# Shaping a nanobody paratope against TfoX

## The target and its site

The target is the competence protein TfoX from Bacilli, a family named for competence, the ability of bacteria to take up DNA. The chain used here may be only one domain of it.

Target sequence: MKISDMKNLGAINEEKLNSVGIKSAEELQSIGTEKAYLLVKDLVDDEACLHFLYALEGAIQDIPKKDLTDQQRTELRKLYQRAK

The binder is a nanobody, a single antibody domain that touches its target mainly through three loops, CDR1 to CDR3.

Starting design: QVQLQESGGGTVQPGGSLKLSCSAAPESTISNHYMGWFRQAPGQEREFVAGISATGTLVYYADSVKGRFTISRDNAMNAVYLQMNSVKAEDTAVYYCAAPVAAFGVTSPEAYAYWGQGTQVTVSS

Residues are numbered sequentially along each chain as shown, not by an antibody scheme. The site is mostly helical, with some loop residues. It is rich in polar and acidic side chains, among them the target's Q29, Q61, Q72, E34, E57 and D62, with nonpolar I60, L76 and L79 between them. In the starting design, the binder's Y34 (CDR1) reaches Q29, I60 and Q61, CDR2 lies along Q61 and D62, and F104 (CDR3) covers T33, E34 and L76.

Structures and binding effects alike are computed by a model; nothing here is measured. Each design is compared with the running best, which at first is the starting design.

## CDR3 at E57 and L76, CDR2 at M1 and D62

With A102L, the predicted affinity of the binder for the target rises sharply, and the substitution is carried forward. A102, in CDR3, only grazes the target's E57 and L76. L102 rests against E57, Q72, E75 and L76, probably because the larger nonpolar side chain covers more of this surface.

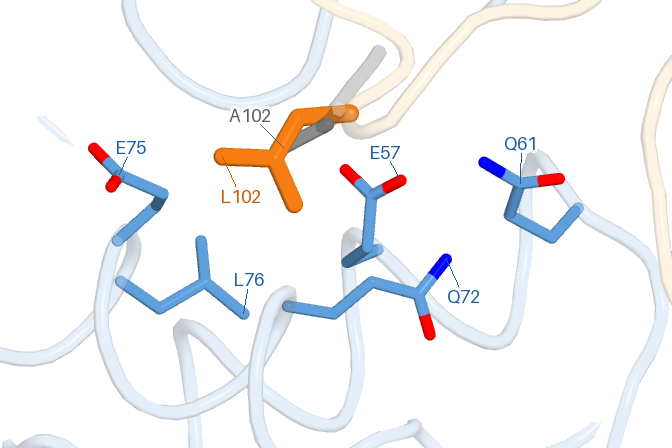
A102L in close-up, with the old side chain gray, the new one orange and the target's E57, Q61, Q72, E75 and L76 blue. Throughout, dashed lines are the polar contacts of just the one model drawn; a bond that most other predictions lack is treated as absent in the text.

The L58V variant is predicted to show far weaker binding than the running best, so L58 stays. In CDR2, L58 sits against the target's M1 and Q29. With V58 the model settles on no reliable placement; the shorter side chain may simply fill this spot less well.

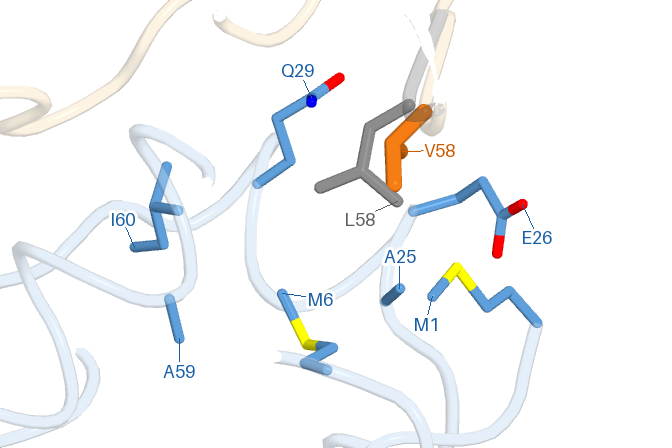
L58V in close-up, with the target's M1, M6, A25, E26, Q29, A59 and I60.

If H33Y/S53L is introduced, the predicted verdict for binding is a large impairment, and neither substitution is kept. H33 (CDR1) makes only slight contact with the target's Q61, while S53 (CDR2) hydrogen-bonds to D62. The pair yields no dependable pose. Leucine cannot replace the serine's hydrogen bond, which may matter, but the design does not separate the two changes.

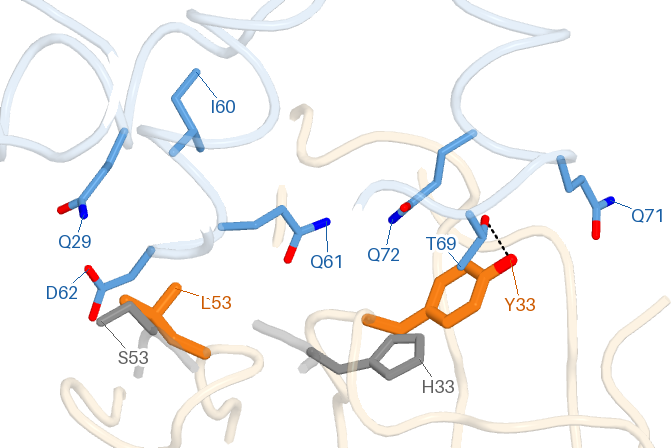
H33Y/S53L in close-up, with the target's Q29, I60, Q61, D62, T69, Q71 and Q72.

## CDR3 beside Q61, Q71 and Q72

Consider P100D, which is predicted to worsen binding; the proline is retained. P100 (CDR3) lightly touches the target's Q61, and D100 touches nothing steadily. CDR2 gains contacts with Q61, but Y34 loses its hydrogen bonds to Q29 and Q61. A plausible reason is that the new charge finds no partner here.

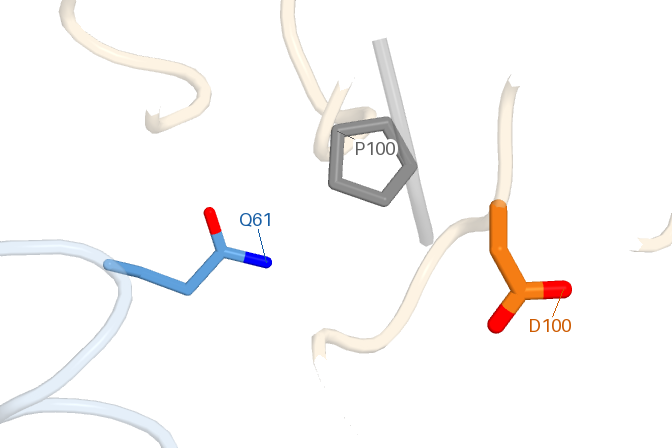
P100D in close-up, with the target's Q61.

The V101L variant is built from the running best. Toward the target, it is predicted to be the stronger binder, and it becomes the new running best. V101 (CDR3) packs against the target's Q71 and Q72, and its backbone hydrogen-bonds to Q72. L101 keeps that bond and the Q71 contact, but not the packing on Q72. Y34 gains packing on Q29 as L58 loses it. These contacts do not clearly explain the gain.

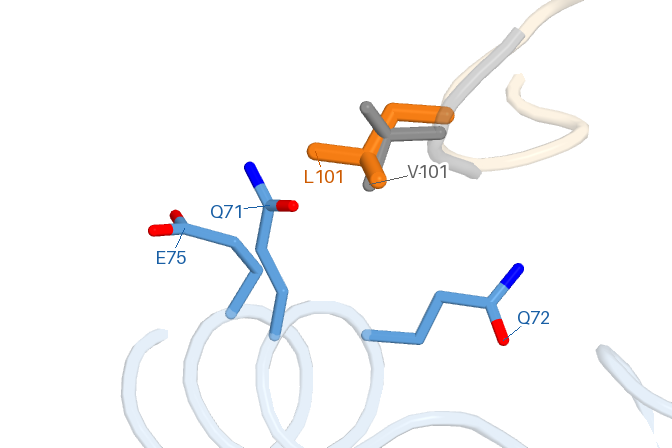
V101L in close-up, with the target's Q71, Q72 and E75.

## CDR2 and CDR3 around Q29

With L58W, the predicted affinity of the binder for the target falls sharply, and L58 remains. L58 now rests on the target's M1 alone; W58 spreads over M1, M6, A25, Q29 and D62. Meanwhile Y34 loses its contacts with Q29, and Y60 its packing on E26. The bulky ring system probably gains surface at its neighbors' expense.

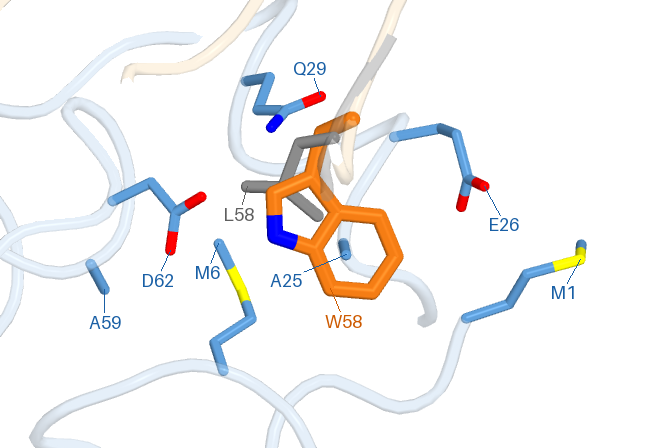
L58W in close-up, with the target's M1, M6, A25, E26, Q29, A59 and D62.

The V106T variant is expected to show much weaker binding than the running best, and it is not adopted. V106 (CDR3) packs on the target's Q29 and pairs with it backbone to backbone. For T106 the model offers no trustworthy arrangement. The two side chains are similar in size, so threonine's added polarity may be what suits this spot poorly.

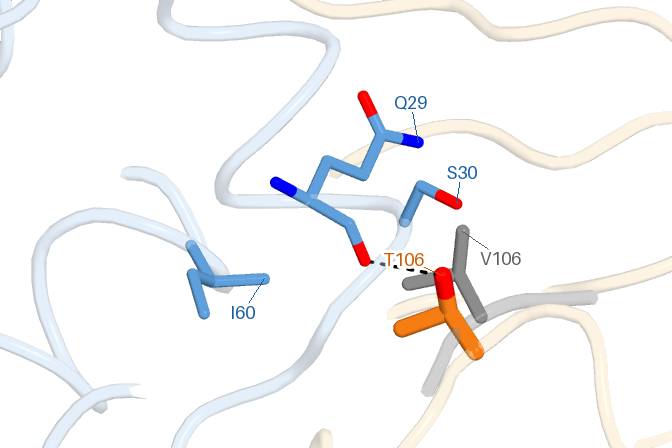
V106T in close-up, with the target's Q29, S30 and I60.

If N32G/V59F/Y60N is introduced, the predicted verdict for binding is impairment, and all three are dropped. G32 (CDR1) loses the packing of N32 on the target's I63. In CDR2, F59 makes only slight contact, as V59 does, and N60 exchanges packing on E26 and S30 for a hydrogen bond to Q29. Y34 loses its own contacts with Q29. Smaller side chains at 32 and 60 may cover the target less well, but the effects cannot be told apart.

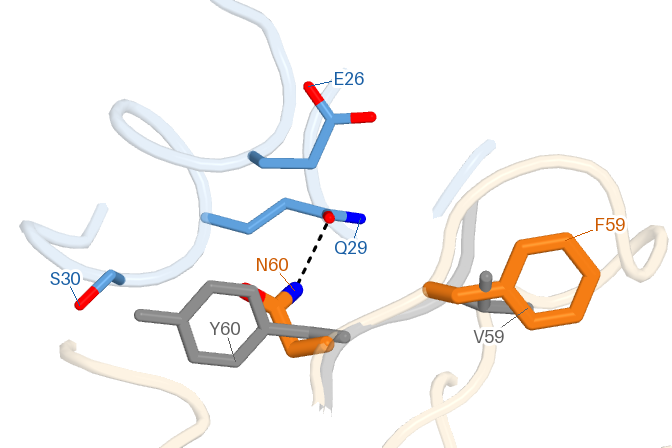
V59F/Y60N, from the design N32G/V59F/Y60N, in close-up with the target's E26, Q29 and S30.

## Y34 at Q29, F104 at E34

Consider Y34P/Y114F, which is predicted to worsen binding greatly; both tyrosines stay. Y34 (CDR1) hydrogen-bonds to the target's Q29, packs on Q29, I60 and Q61, and forms a backbone hydrogen bond to Q61. Y114 (CDR3) only brushes Q71. The double variant has no well-defined pose. Proline has neither the ring nor the hydroxyl of tyrosine, a likely handicap, though Y114F may contribute.

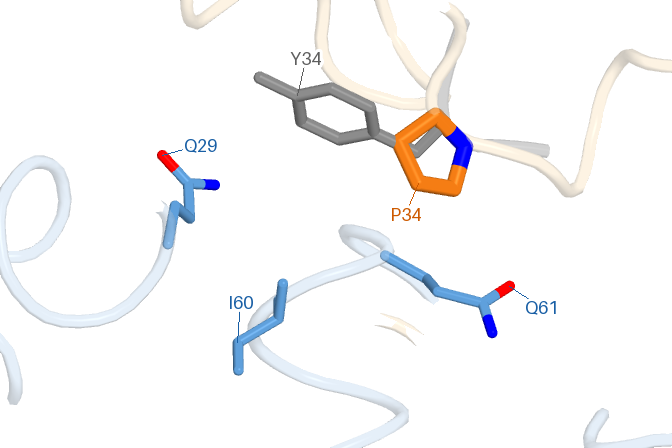
Y34P, from the design Y34P/Y114F, in close-up with the target's Q29, I60 and Q61.

The Y34F variant is built from the running best. Toward the target, it is predicted to be by far the weaker binder, so Y34 is kept. Phenylalanine retains the aromatic ring and lacks only the hydroxyl, yet the model again finds no convincing placement. This suggests that the hydroxyl, with its hydrogen bond to the target's Q29, matters here.

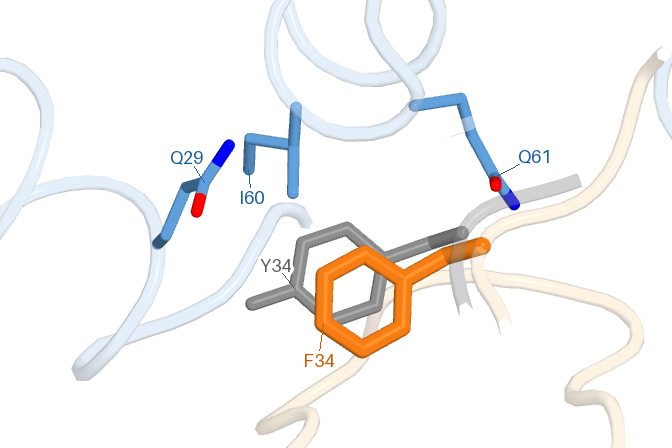
Y34F in close-up, with the target's Q29, I60 and Q61.

With G56R/F104D, the predicted affinity of the binder for the target falls sharply, and neither substitution is carried forward. Position 56 (CDR2) makes slight contact with the target's D62 before and after. F104 (CDR3) packs on T33, E34 and L76; D104 instead hydrogen-bonds to the backbone of E34, close to the like charges of E34 and E57. That repulsion is a probable cost, though G56R is not tested alone.

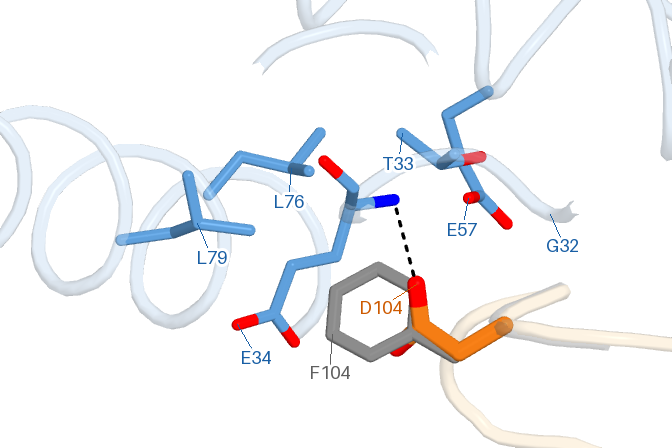
F104D, from the design G56R/F104D, in close-up with the target's G32, T33, E34, E57, L76 and L79.

The Y34H variant is predicted to show far weaker binding than the running best, and the tyrosine remains. H34 leaves the model without a reliable pose, so its contacts cannot be read. Histidine is aromatic and polar but smaller than tyrosine and has no hydroxyl, which may leave the target's Q29 and I60 less well served.

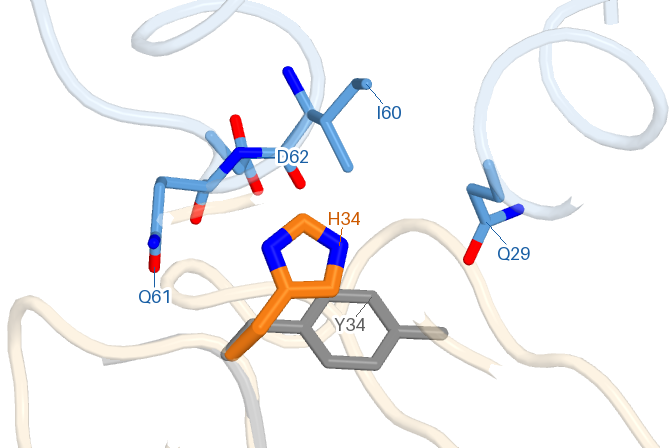
Y34H in close-up, the variant laid onto the earlier design's pose, with the target's Q29, I60, Q61 and D62.

## The D62 corner and S30

If T57R/V59T is introduced, the predicted verdict for binding is improvement, and both CDR2 substitutions are carried forward. T57 packs on the target's M1. R57 forms a salt bridge with D62 and hydrogen-bonds to the backbone of D5, although it also lies near the like-charged K7. At 59, slight contact with Q29 becomes a backbone hydrogen bond, which may contribute. The shares of the two changes are unknown.

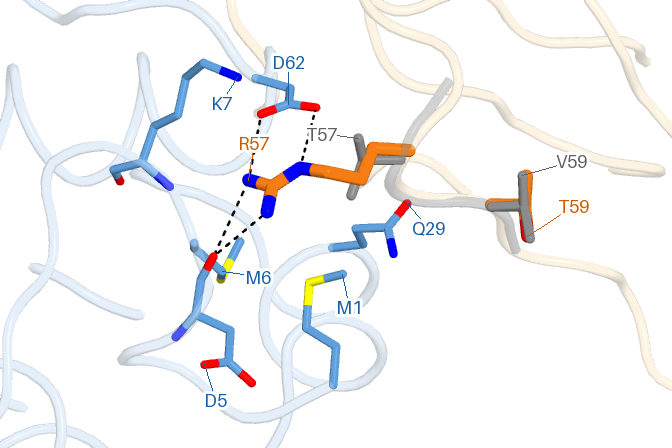
T57R/V59T in close-up, with the target's M1, D5, M6, K7, Q29 and D62.

Consider P100A/F104L/T107D, which is predicted to improve binding; this CDR3 triple becomes the running best. A100 touches the target's Q61 as lightly as P100 does, and L104 has only loose contacts where F104 packs on T33, E34 and L76. T107 touches nothing steadily, whereas D107 hydrogen-bonds to S30. Elsewhere, N32 gains a backbone hydrogen bond to Q72, and S53 trades D62 for Q61. The new polar contact at S30 may contribute, but no single change can be credited.

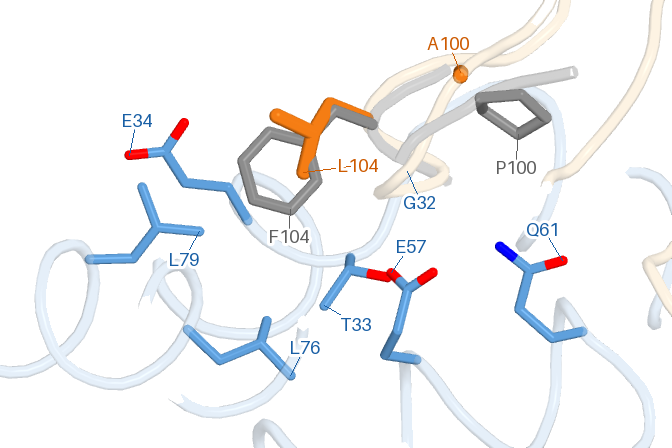
P100A/F104L, from the design P100A/F104L/T107D, in close-up with the target's G32, T33, E34, E57, Q61, L76 and L79.

## L101 at Q71 and Q72, R57 at D62

The L101F variant is built from the running best. Toward the target, it is predicted to be much the weaker binder, and L101 stays. L101 packs on the target's Q71 and Q72, with backbone hydrogen bonds to Q61 and Q72. F101 adds packing on E75 but loses the bond to Q61, while N32 loses its contacts with T69 and Q72. The larger ring may disturb its surroundings.

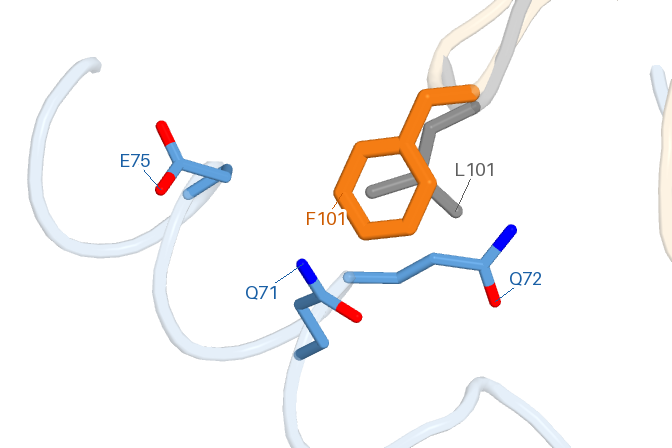
L101F in close-up, with the target's Q71, Q72 and E75.

With N32T/L101V/D107T, the predicted affinity of the binder for the target falls, and the running best is unchanged. T32 keeps the packing on the target's T69 and the backbone hydrogen bond to Q72. V101 loses the backbone bond to Q61, and T107 loses all steady contact with S30. The lost polar contact at S30 may matter, but the changes at 101 and 107 are not separated.

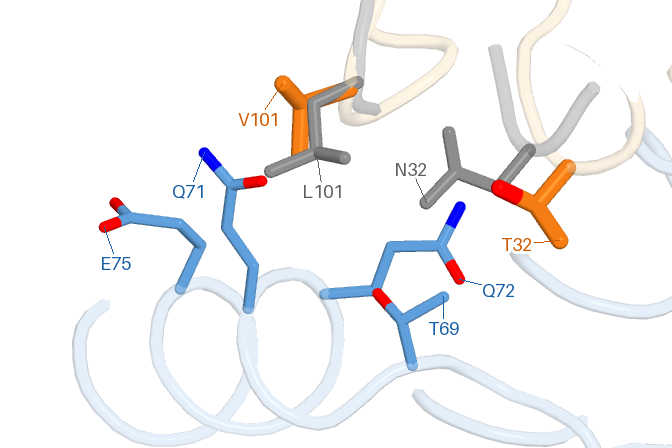
N32T/L101V, from the design N32T/L101V/D107T, in close-up with the target's T69, Q71, Q72 and E75.

The A54V/T59A/L101V variant is predicted to show weaker binding than the running best, and it is set aside. V54 (CDR2) still pairs with the target's Q61 and adds packing on I63. A59 loses the backbone hydrogen bond to Q29, V101 loses the one to Q61, and N32 loses the one to Q72. Fewer hydrogen bonds may explain the decline, without showing which substitution is responsible.

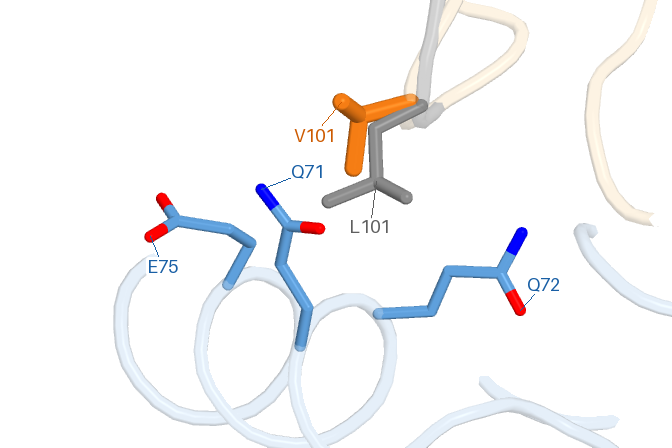
L101V, from the design A54V/T59A/L101V, in close-up with the target's Q71, Q72 and E75.

If R57G is introduced, the predicted verdict for binding is essentially no change, and R57 is retained. G57 gives up the salt bridge with the target's D62 and keeps only slight contact there. The bridge therefore seems to add little in this setting, perhaps because the like charge of K7 offsets it.

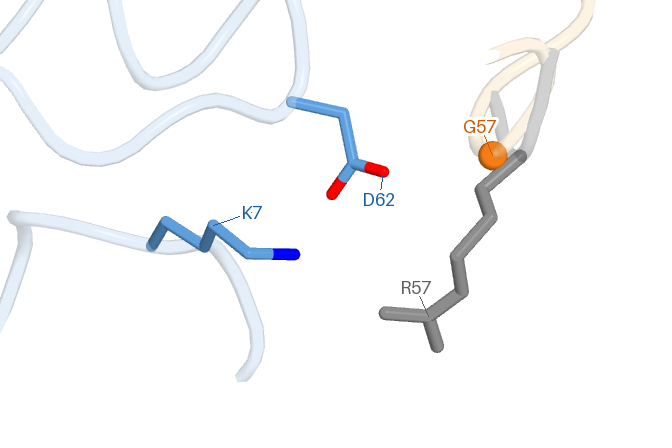
R57G in close-up, with the target's K7 and D62.

## The resulting design

The overall best is the design that P100A/F104L/T107D completes, which also carries A102L, V101L, T57R and V59T. Its binding is predicted to be far stronger than that of the starting design.

Final design: QVQLQESGGGTVQPGGSLKLSCSAAPESTISNHYMGWFRQAPGQEREFVAGISATGRLTYYADSVKGRFTISRDNAMNAVYLQMNSVKAEDTAVYYCAAALLALGVDSPEAYAYWGQGTQVTVSS

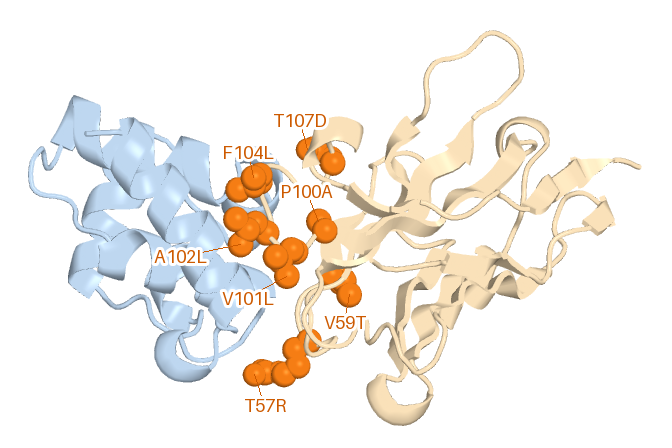
The whole final complex, with the target pale blue, the binder pale orange and the side chains that differ from the start shown as orange spheres.

## What this target wants from a binder

The predictions favor a tyrosine at 34, where its hydroxyl and ring together serve the target's Q29, I60 and Q61; phenylalanine and histidine are both predicted to fare far worse, as is proline alongside Y114F. They favor leucine at 58, since both smaller valine and larger tryptophan carry a large predicted cost. Leucine also suits 102, against E57, Q72, E75 and L76, and 101, beside Q71 and Q72, where valine is predicted to be weaker and phenylalanine much weaker. At 106, the predictions prefer valine to threonine.

Other lessons are less certain. Aspartate at 107, facing S30, occurs in the best design, and a combination that removes it is predicted to be weaker. Threonine at 59 likewise arrives in a favorable pair, and S53 is lost only in an unfavorable one. Arginine at 57 appears optional, despite its bridge to D62.

What the predictions advise against is negative charge without a suitable partner: aspartate at 100 is predicted to weaken binding, and at 104, near E34 and E57, it belongs to a pair predicted to be much weaker. Added bulk is no safe gain either, since new contacts at 58 and 101 come with losses nearby. Whether any of these designs really binds TfoX remains unknown.